# A nanobody against a PemK/MazF toxin, one round at a time

The surface this nanobody covers has two parts: a patch of strands bearing aromatic and other greasy side chains, and a polar loop beside it, with a helix at the edge. It belongs to a bacterial PemK/MazF family toxin from a type II toxin-antitoxin system.

The target sequence: MNKGEVWFVEFPLEEDESKSINRPVIVLDENILGVLSVKITKHKARKEDPYDIPIIYWEEASLRLASTARVSKVTLLTKDSFIFKIGNLHPDDLSRIEDMYRKFLKDNGAI

The starting nanobody: QVQLQESGGGLVQPGGSLRLSCAASGTLFKINYFGWYRQAPGKERELVASITNRGNTNYAESVEGRFTISRDNVKNTLYLQMNSLKPEDTAMYYCRDFWEKSWGQGTQVTVSS

Numbering is sequential along each chain, with no antibody scheme applied. Every structure and binding outcome here is a computer prediction, not a measurement.

The target's strand patch includes Phe8, Ile83, Phe84 and Ile86, the loop runs through Ser62, Leu63 and Arg64, and the helix contributes Glu59. Each round makes one or two substitutions in the template, the best binder so far, and compares the result with it.

## Round 1: Tyr33→Arg

The predicted effect of Tyr33→Arg is much weaker binding. In the template, this CDR1 tyrosine rests against the target's Phe8, Phe84 and Ile86 and hydrogen-bonds to the backbone of Ser62 and Arg64. The variant has no reliable modelled pose, but a flexible, charged side chain is plausibly a poor fit among those greasy neighbours.

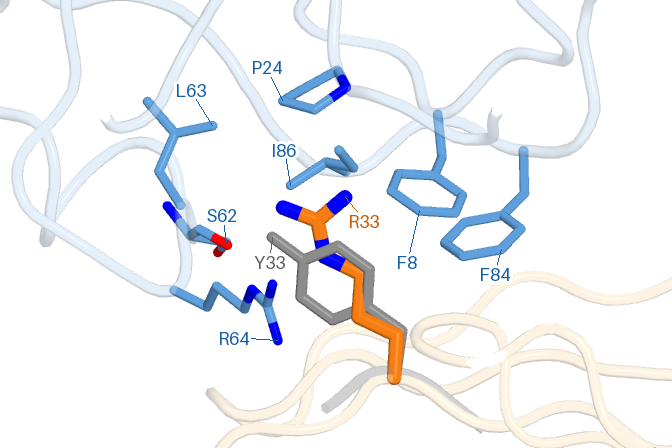
Tyr33→Arg laid onto the earlier pose near target Phe8, Phe84 and Ile86, with the old side chain gray, the new one orange and target residues blue. Throughout, dashed lines are the polar contacts of just the one model drawn; some don't hold up in repeat predictions, and the text doesn't count them.

## Round 2: Ile31→Val

The Ile31→Val variant's affinity is estimated to be close to the template's. Both side chains lean on the target's Arg64 from CDR1, so the extra carbon seems dispensable. Elsewhere, binder Leu47 slips off target Phe84 and binder Arg54 stops packing against target Glu59, at no evident cost. The template stays.

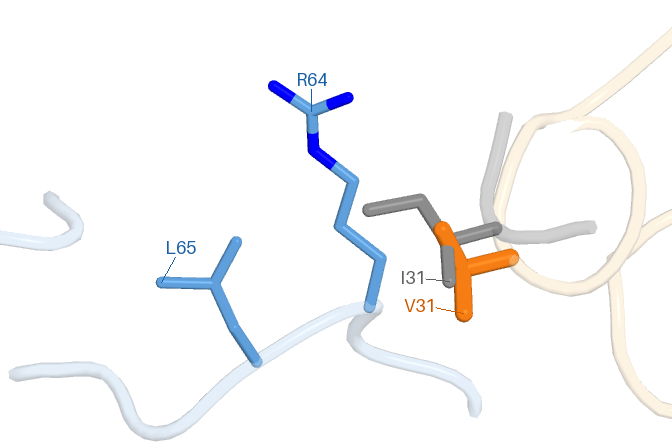
Ile31→Val beside target Arg64 and Leu65.

## Round 3: Thr52→Tyr

After Thr52→Tyr, the binder is predicted to hold the target far more loosely. The small CDR2 threonine sits against the target's Ile86. The tyrosine variant cannot be placed with confidence, and a reasonable guess is that the ring needs more room than this spot offers.

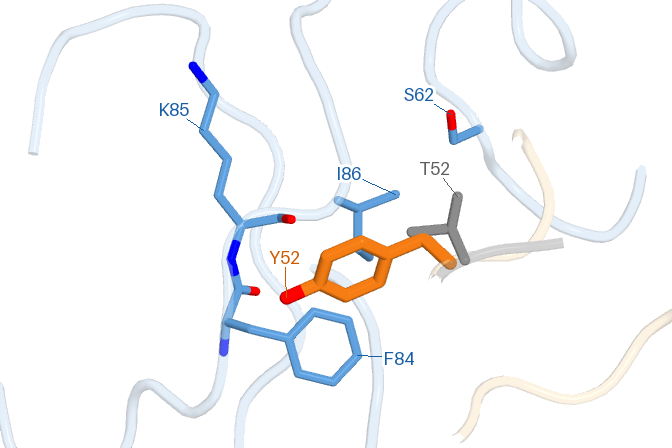
Thr52→Tyr laid onto the earlier pose, near target Ser62 and Ile86.

## Round 4: Ile31→Leu

Against the template, Ile31→Leu comes out level in predicted binding. Leucine touches the target's Arg64 as isoleucine does, and binder Thr52 picks up a contact with target Ser62. The exact shape of an aliphatic side chain appears to matter little here, and the template is unchanged.

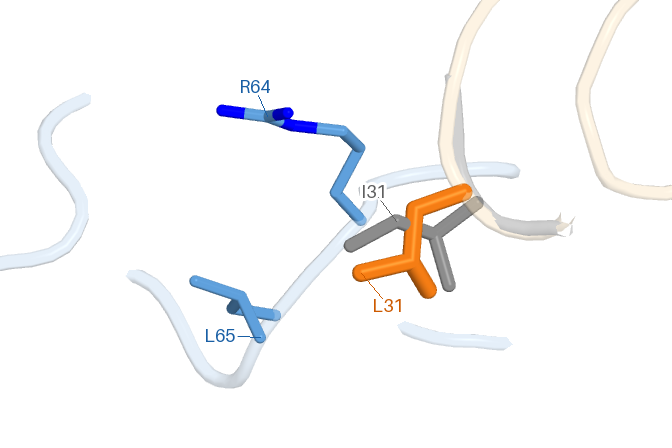
Ile31→Leu beside target Arg64 and Leu65.

## Round 5: Phe98→Thr

Phe98→Thr is expected to weaken binding greatly. This CDR3 phenylalanine nestles among the target's Phe8, Ile83 and Phe84, while its backbone hydrogen-bonds to Asn22. No dependable pose emerges with threonine, which is probably too short to cover that hydrophobic patch.

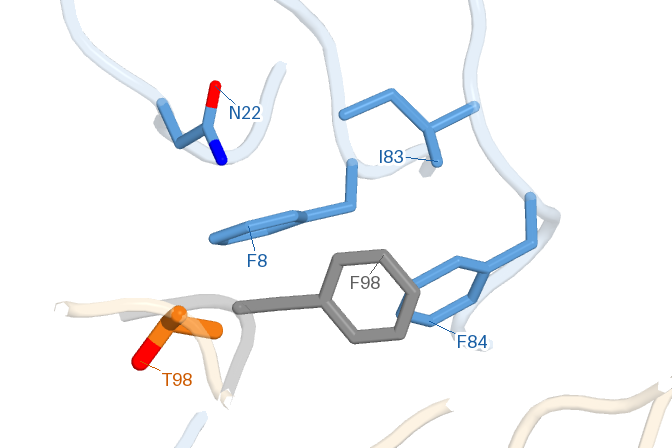
Phe98→Thr laid onto the earlier pose, near target Phe8, Ile83 and Phe84.

## Round 6: Ser50→Gly and Phe98→Gln

With Ser50→Gly and Phe98→Gln, estimated affinity falls below the template's. In CDR2, glycine gives up serine's contact with the target's Phe84. Glutamine still reaches target Phe8 and Phe84 and keeps the backbone bond to Asn22, but loses Ile83. Thinner coverage of the greasy patch may be the cause, though the two substitutions cannot be separated.

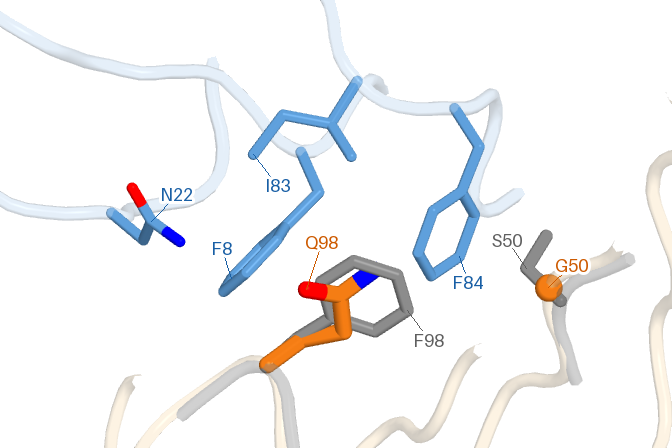
Ser50→Gly and Phe98→Gln near target Phe8, Asn22, Ile83 and Phe84.

## Round 7: Ile31→Asp

After Ile31→Asp, the binder is predicted to grip more tightly, and this variant becomes the template. Aspartate lies against the target's Arg64 just as isoleucine did. Binder Thr52 gains target Ser62, while binder Leu47 loses target Phe84. A negative charge beside arginine could explain why aspartate helps where valine and leucine do not, although no salt bridge appears.

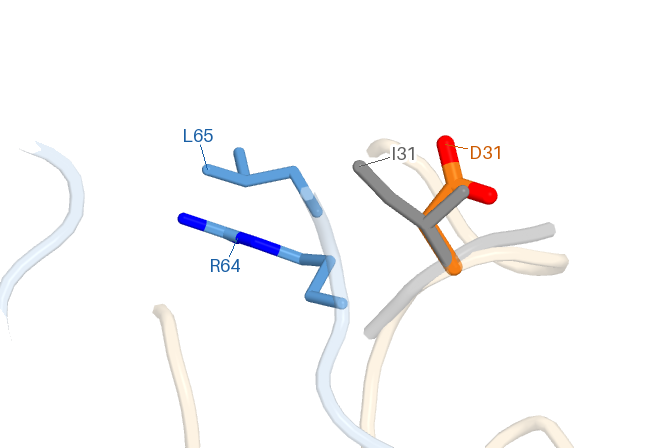
Ile31→Asp beside target Arg64 and Leu65.

## Round 8: Lys101→Tyr

Compared with the new template, Lys101→Tyr is computed to bind worse. The CDR3 lysine hydrogen-bonds to the backbone of the target's Ser20 and touches Asn22. Tyrosine keeps that touch but bonds to Asn22's backbone instead, and binder Thr52 loses target Ser62. These modest shifts do not clearly explain the drop.

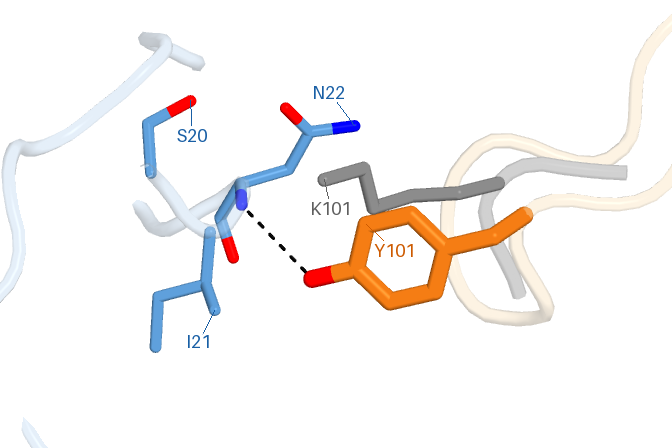
Lys101→Tyr beside target Ser20, Ile21 and Asn22.

## Round 9: Asn32→Tyr and Thr52→Tyr

The expected result of Asn32→Tyr with Thr52→Tyr is far weaker binding. In the template, CDR1's Asn32 hydrogen-bonds to the target's Arg64, and Thr52 fits against target Ser62 and Ile86. The variant finds no convincing pose. Tyr52 was already very damaging alone, so this says little about position 32.

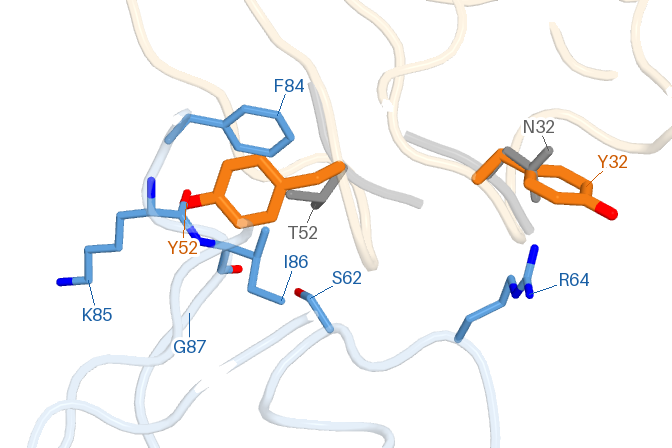
Asn32→Tyr and Thr52→Tyr laid onto the earlier pose, near target Ser62, Arg64 and Ile86.

## Round 10: Asn53→Pro

The Asn53→Pro variant's affinity is estimated to be far below the template's, and its pose is uncertain. Asn53 only grazes the target's Ser62, Leu63 and Arg64, so lost contacts hardly account for this. Proline restricts the backbone and removes its amide hydrogen, which may distort CDR2 and displace the neighbouring residues.

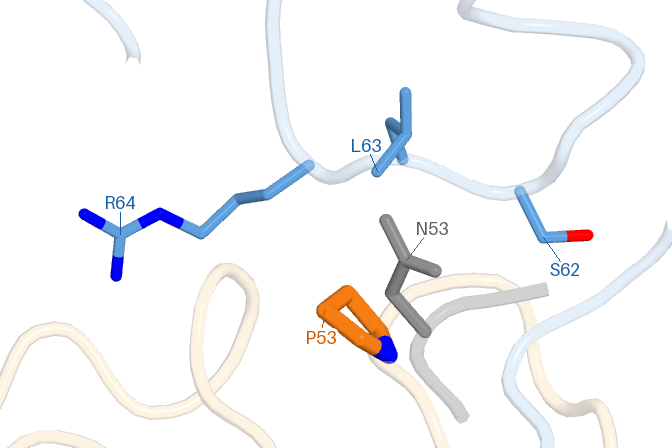
Asn53→Pro near target Ser62, Leu63 and Arg64.

## Round 11: Trp99→Asn and Lys101→Glu

After Trp99→Asn and Lys101→Glu, the modelled hold is tighter, and both substitutions enter the template. Tryptophan in CDR3 touched the target's Phe8, Pro24 and Arg64, whereas asparagine keeps only Arg64. Glutamate drops lysine's bond to target Ser20 and merely brushes Asn22.

The rest of the binder adjusts. Asp31 trades packing against target Arg64 for a backbone hydrogen bond to it, Tyr33 now touches Arg64, and Leu47 regains Phe84. Thr52 loses target Ser62, and Phe98 loses its bond to Asn22. Better seating around Arg64 may outweigh the losses, but this round cannot credit either substitution alone.

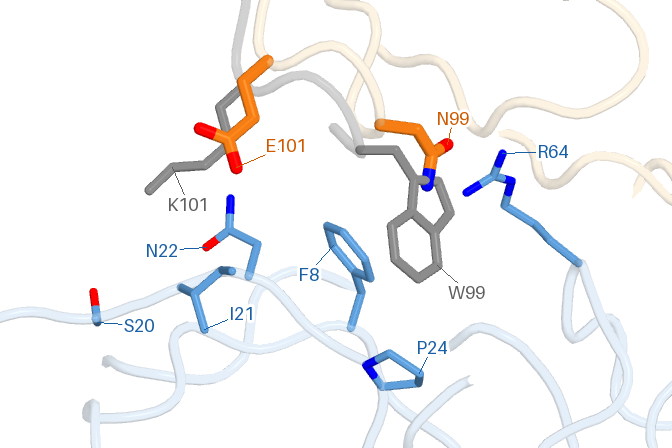
Trp99→Asn and Lys101→Glu near target Phe8, Ser20, Asn22, Pro24 and Arg64.

## Round 12: Asn53→Pro and Arg54→Gly

Next to the template, Asn53→Pro with Arg54→Gly is much worse in predicted binding, with no trustworthy pose. Binder Arg54 normally lies along the target's Glu59 and Ser62 and hydrogen-bonds to Glu59's backbone. Glycine has no side chain to do this, but the proline may be enough to explain the result, as in round 10.

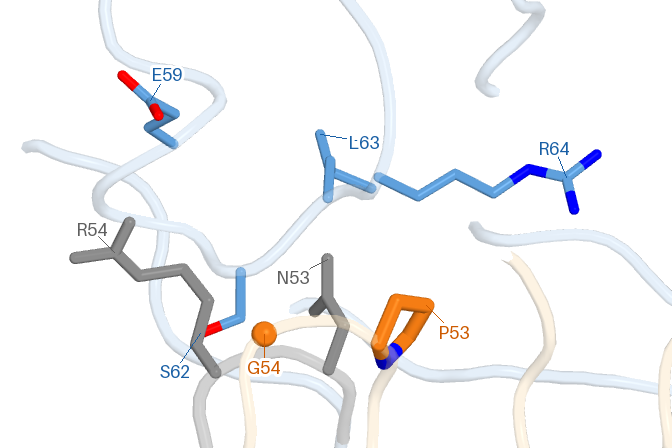
Asn53→Pro and Arg54→Gly near target Glu59, Ser62 and Arg64.

## Round 13: Tyr33→Trp and Arg54→Lys

Together, Tyr33→Trp and Arg54→Lys are predicted to make binding much weaker. Tryptophan keeps tyrosine's contacts, including the bond to the backbone of target Ser62, and adds Leu63. Lysine still touches target Glu59 and Ser62, replacing the hydrogen bond to Glu59's backbone with a salt bridge. The contacts look healthy and do not explain the loss. The larger ring may strain the fit, but either substitution could be responsible.

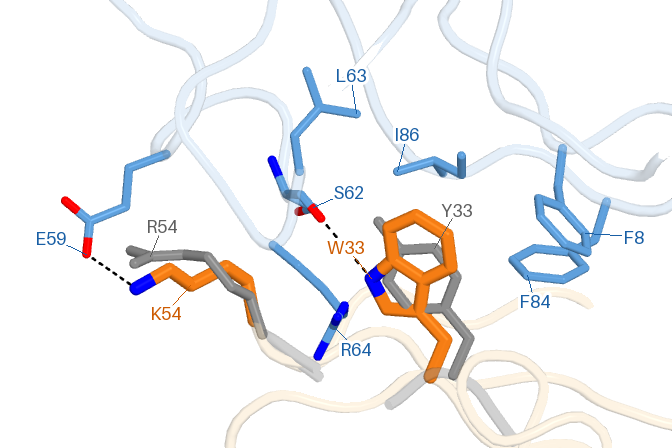
Tyr33→Trp and Arg54→Lys near target Phe8, Glu59, Ser62, Leu63 and Phe84.

## Round 14: Phe98→Trp and Asn99→Lys

Affinity with Phe98→Trp and Asn99→Lys is estimated to be far lower than the template's, and the binder cannot be positioned reliably. Tryptophan may overfill phenylalanine's place among the target's Phe8, Ile83 and Phe84. Lysine, meanwhile, brings a positive charge to where asparagine meets target Arg64. Either could be costly.

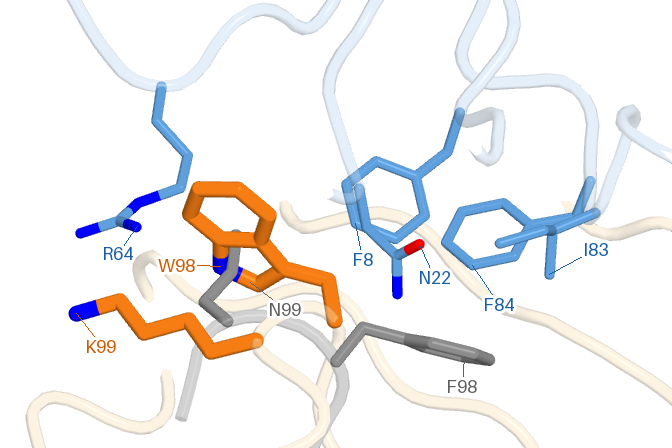
Phe98→Trp and Asn99→Lys near target Phe8, Arg64, Ile83 and Phe84.

## Round 15: Tyr33→Lys

After Tyr33→Lys, the binder is expected to hold on much more loosely, again without a settled pose. Like arginine in round 1, lysine lacks a ring to set against the target's Phe8, Phe84 and Ile86. Its charge would also sit near target Arg64, which probably compounds the mismatch.

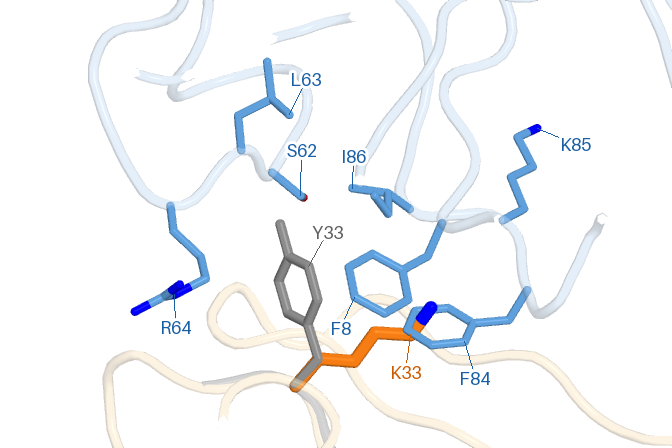
Tyr33→Lys laid onto the earlier pose, near target Phe8, Arg64, Phe84 and Ile86.

## Round 16: Tyr33→Phe

Relative to the template, Tyr33→Phe is computed to bind far worse. The ring still meets the target's Phe8, Arg64, Phe84 and Ile86, but without the hydroxyl, the bond to Ser62's backbone is gone. Binder Asp31 and Asn32 also lose their hydrogen bonds to target Arg64, as does binder Arg54 to Glu59. The hydroxyl seems to steady a wider polar network, provided it comes on a ring of suitable size.

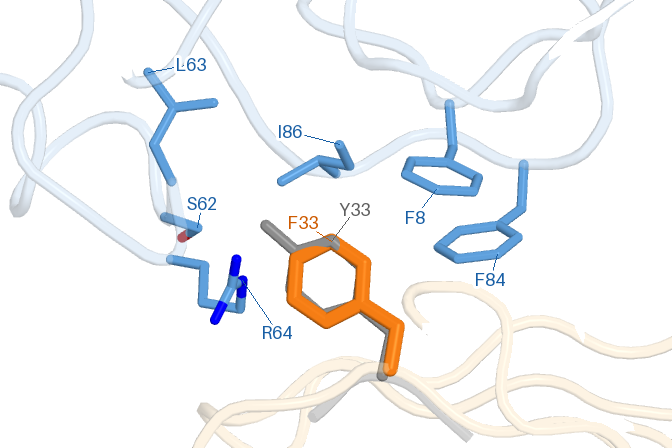
Tyr33→Phe among target Phe8, Ser62, Arg64, Phe84 and Ile86.

## Round 17: Asn99→Trp

The computed effect of Asn99→Trp is weaker binding. This undoes half of round 11 while keeping Glu101. Tryptophan recovers the target's Phe8 and Pro24, but binder Asp31 goes from hydrogen-bonding with target Arg64 to simply touching it, and Tyr33 loses its packing there. Asparagine is therefore favored in this background, perhaps because it leaves CDR1 room to settle against Arg64.

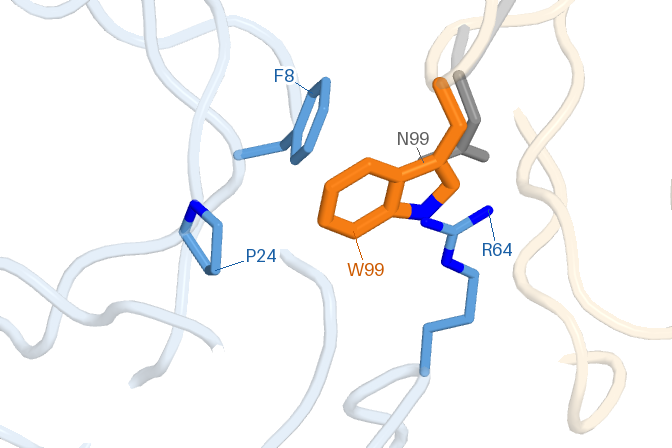
Asn99→Trp near target Phe8, Pro24 and Arg64.

## Round 18: Asp31→Tyr

The Asp31→Tyr variant's estimated affinity is lower than the template's. Both residues make the same backbone hydrogen bond to the target's Arg64, so the contacts offer no explanation. The result does fit a longer-range charge effect, since aspartate outperforms every neutral residue it is compared with here.

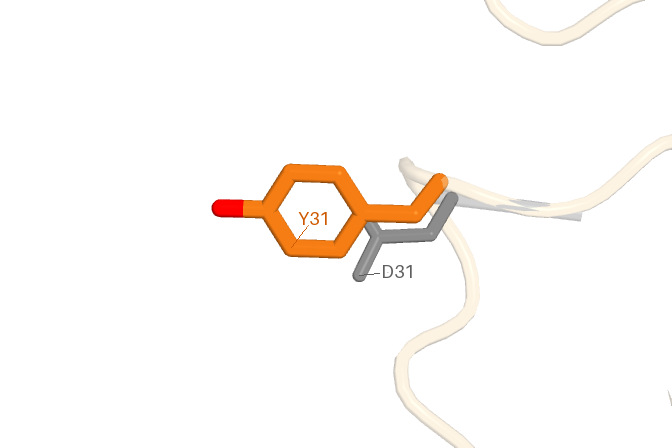
Asp31→Tyr, with no target residue close enough to be drawn.

## Round 19: Asn58→Tyr

After Asn58→Tyr, the binder is predicted to hold more tightly, and the substitution is kept. The CDR2 asparagine hydrogen-bonded to the backbone of the target's Lys85. Tyrosine gives that up and spreads across target Trp7, Phe84 and Lys85. Binder Thr52 now touches and hydrogen-bonds to target Ser62, while Phe98 loses Ile83. The ring probably helps by covering more of the strands' nonpolar surface.

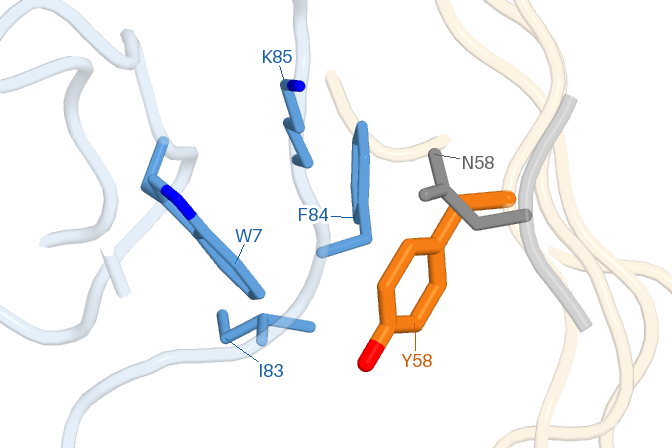
Asn58→Tyr near target Trp7, Phe84 and Lys85.

## The resulting design

The best design is the round 19 variant, carrying Ile31→Asp, Asn58→Tyr, Trp99→Asn and Lys101→Glu. It is predicted to bind far better than the starting nanobody, with a confidently modelled interface.

Its sequence: QVQLQESGGGLVQPGGSLRLSCAASGTLFKDNYFGWYRQAPGKERELVASITNRGNTYYAESVEGRFTISRDNVKNTLYLQMNSLKPEDTAMYYCRDFNEESWGQGTQVTVSS

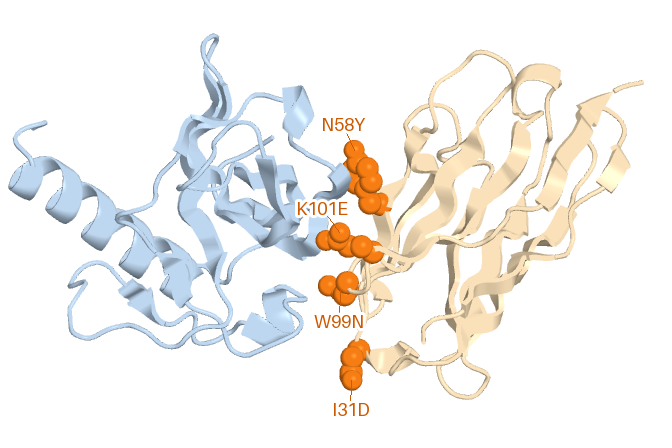
The final complex, with the target pale blue, the binder pale orange and the side chains that differ from the start as orange spheres.

## What this target wants from a binder

Over the strands, the predictions favor well-fitted aromatic rings. Binder Phe98 covers target Phe8 and Phe84, and Tyr58 extends the interface to Trp7, with Leu47 and Ser50 also meeting Phe84. Binder Tyr33 links this patch to the target's loop, and appears to need both its ring and its hydroxyl.

Along the loop, they favor compact polar side chains: an acidic residue at binder position 31 and asparagine at 99, both near target Arg64, and a small threonine at 52 between target Ser62 and Ile86. Binder Asn32, Arg54 and Asn56 supply further hydrogen bonds, though none is varied alone. The separate contribution of Glu101 is also unknown.

The predictions argue against positive charge or phenylalanine at binder position 33, a short polar side chain at 98, proline at 53, tryptophan at 99, and tyrosine at 31, 52 or 101. Extra bulk is favored at 58, where it reaches new target surface, but added contacts alone do not guarantee better predicted binding.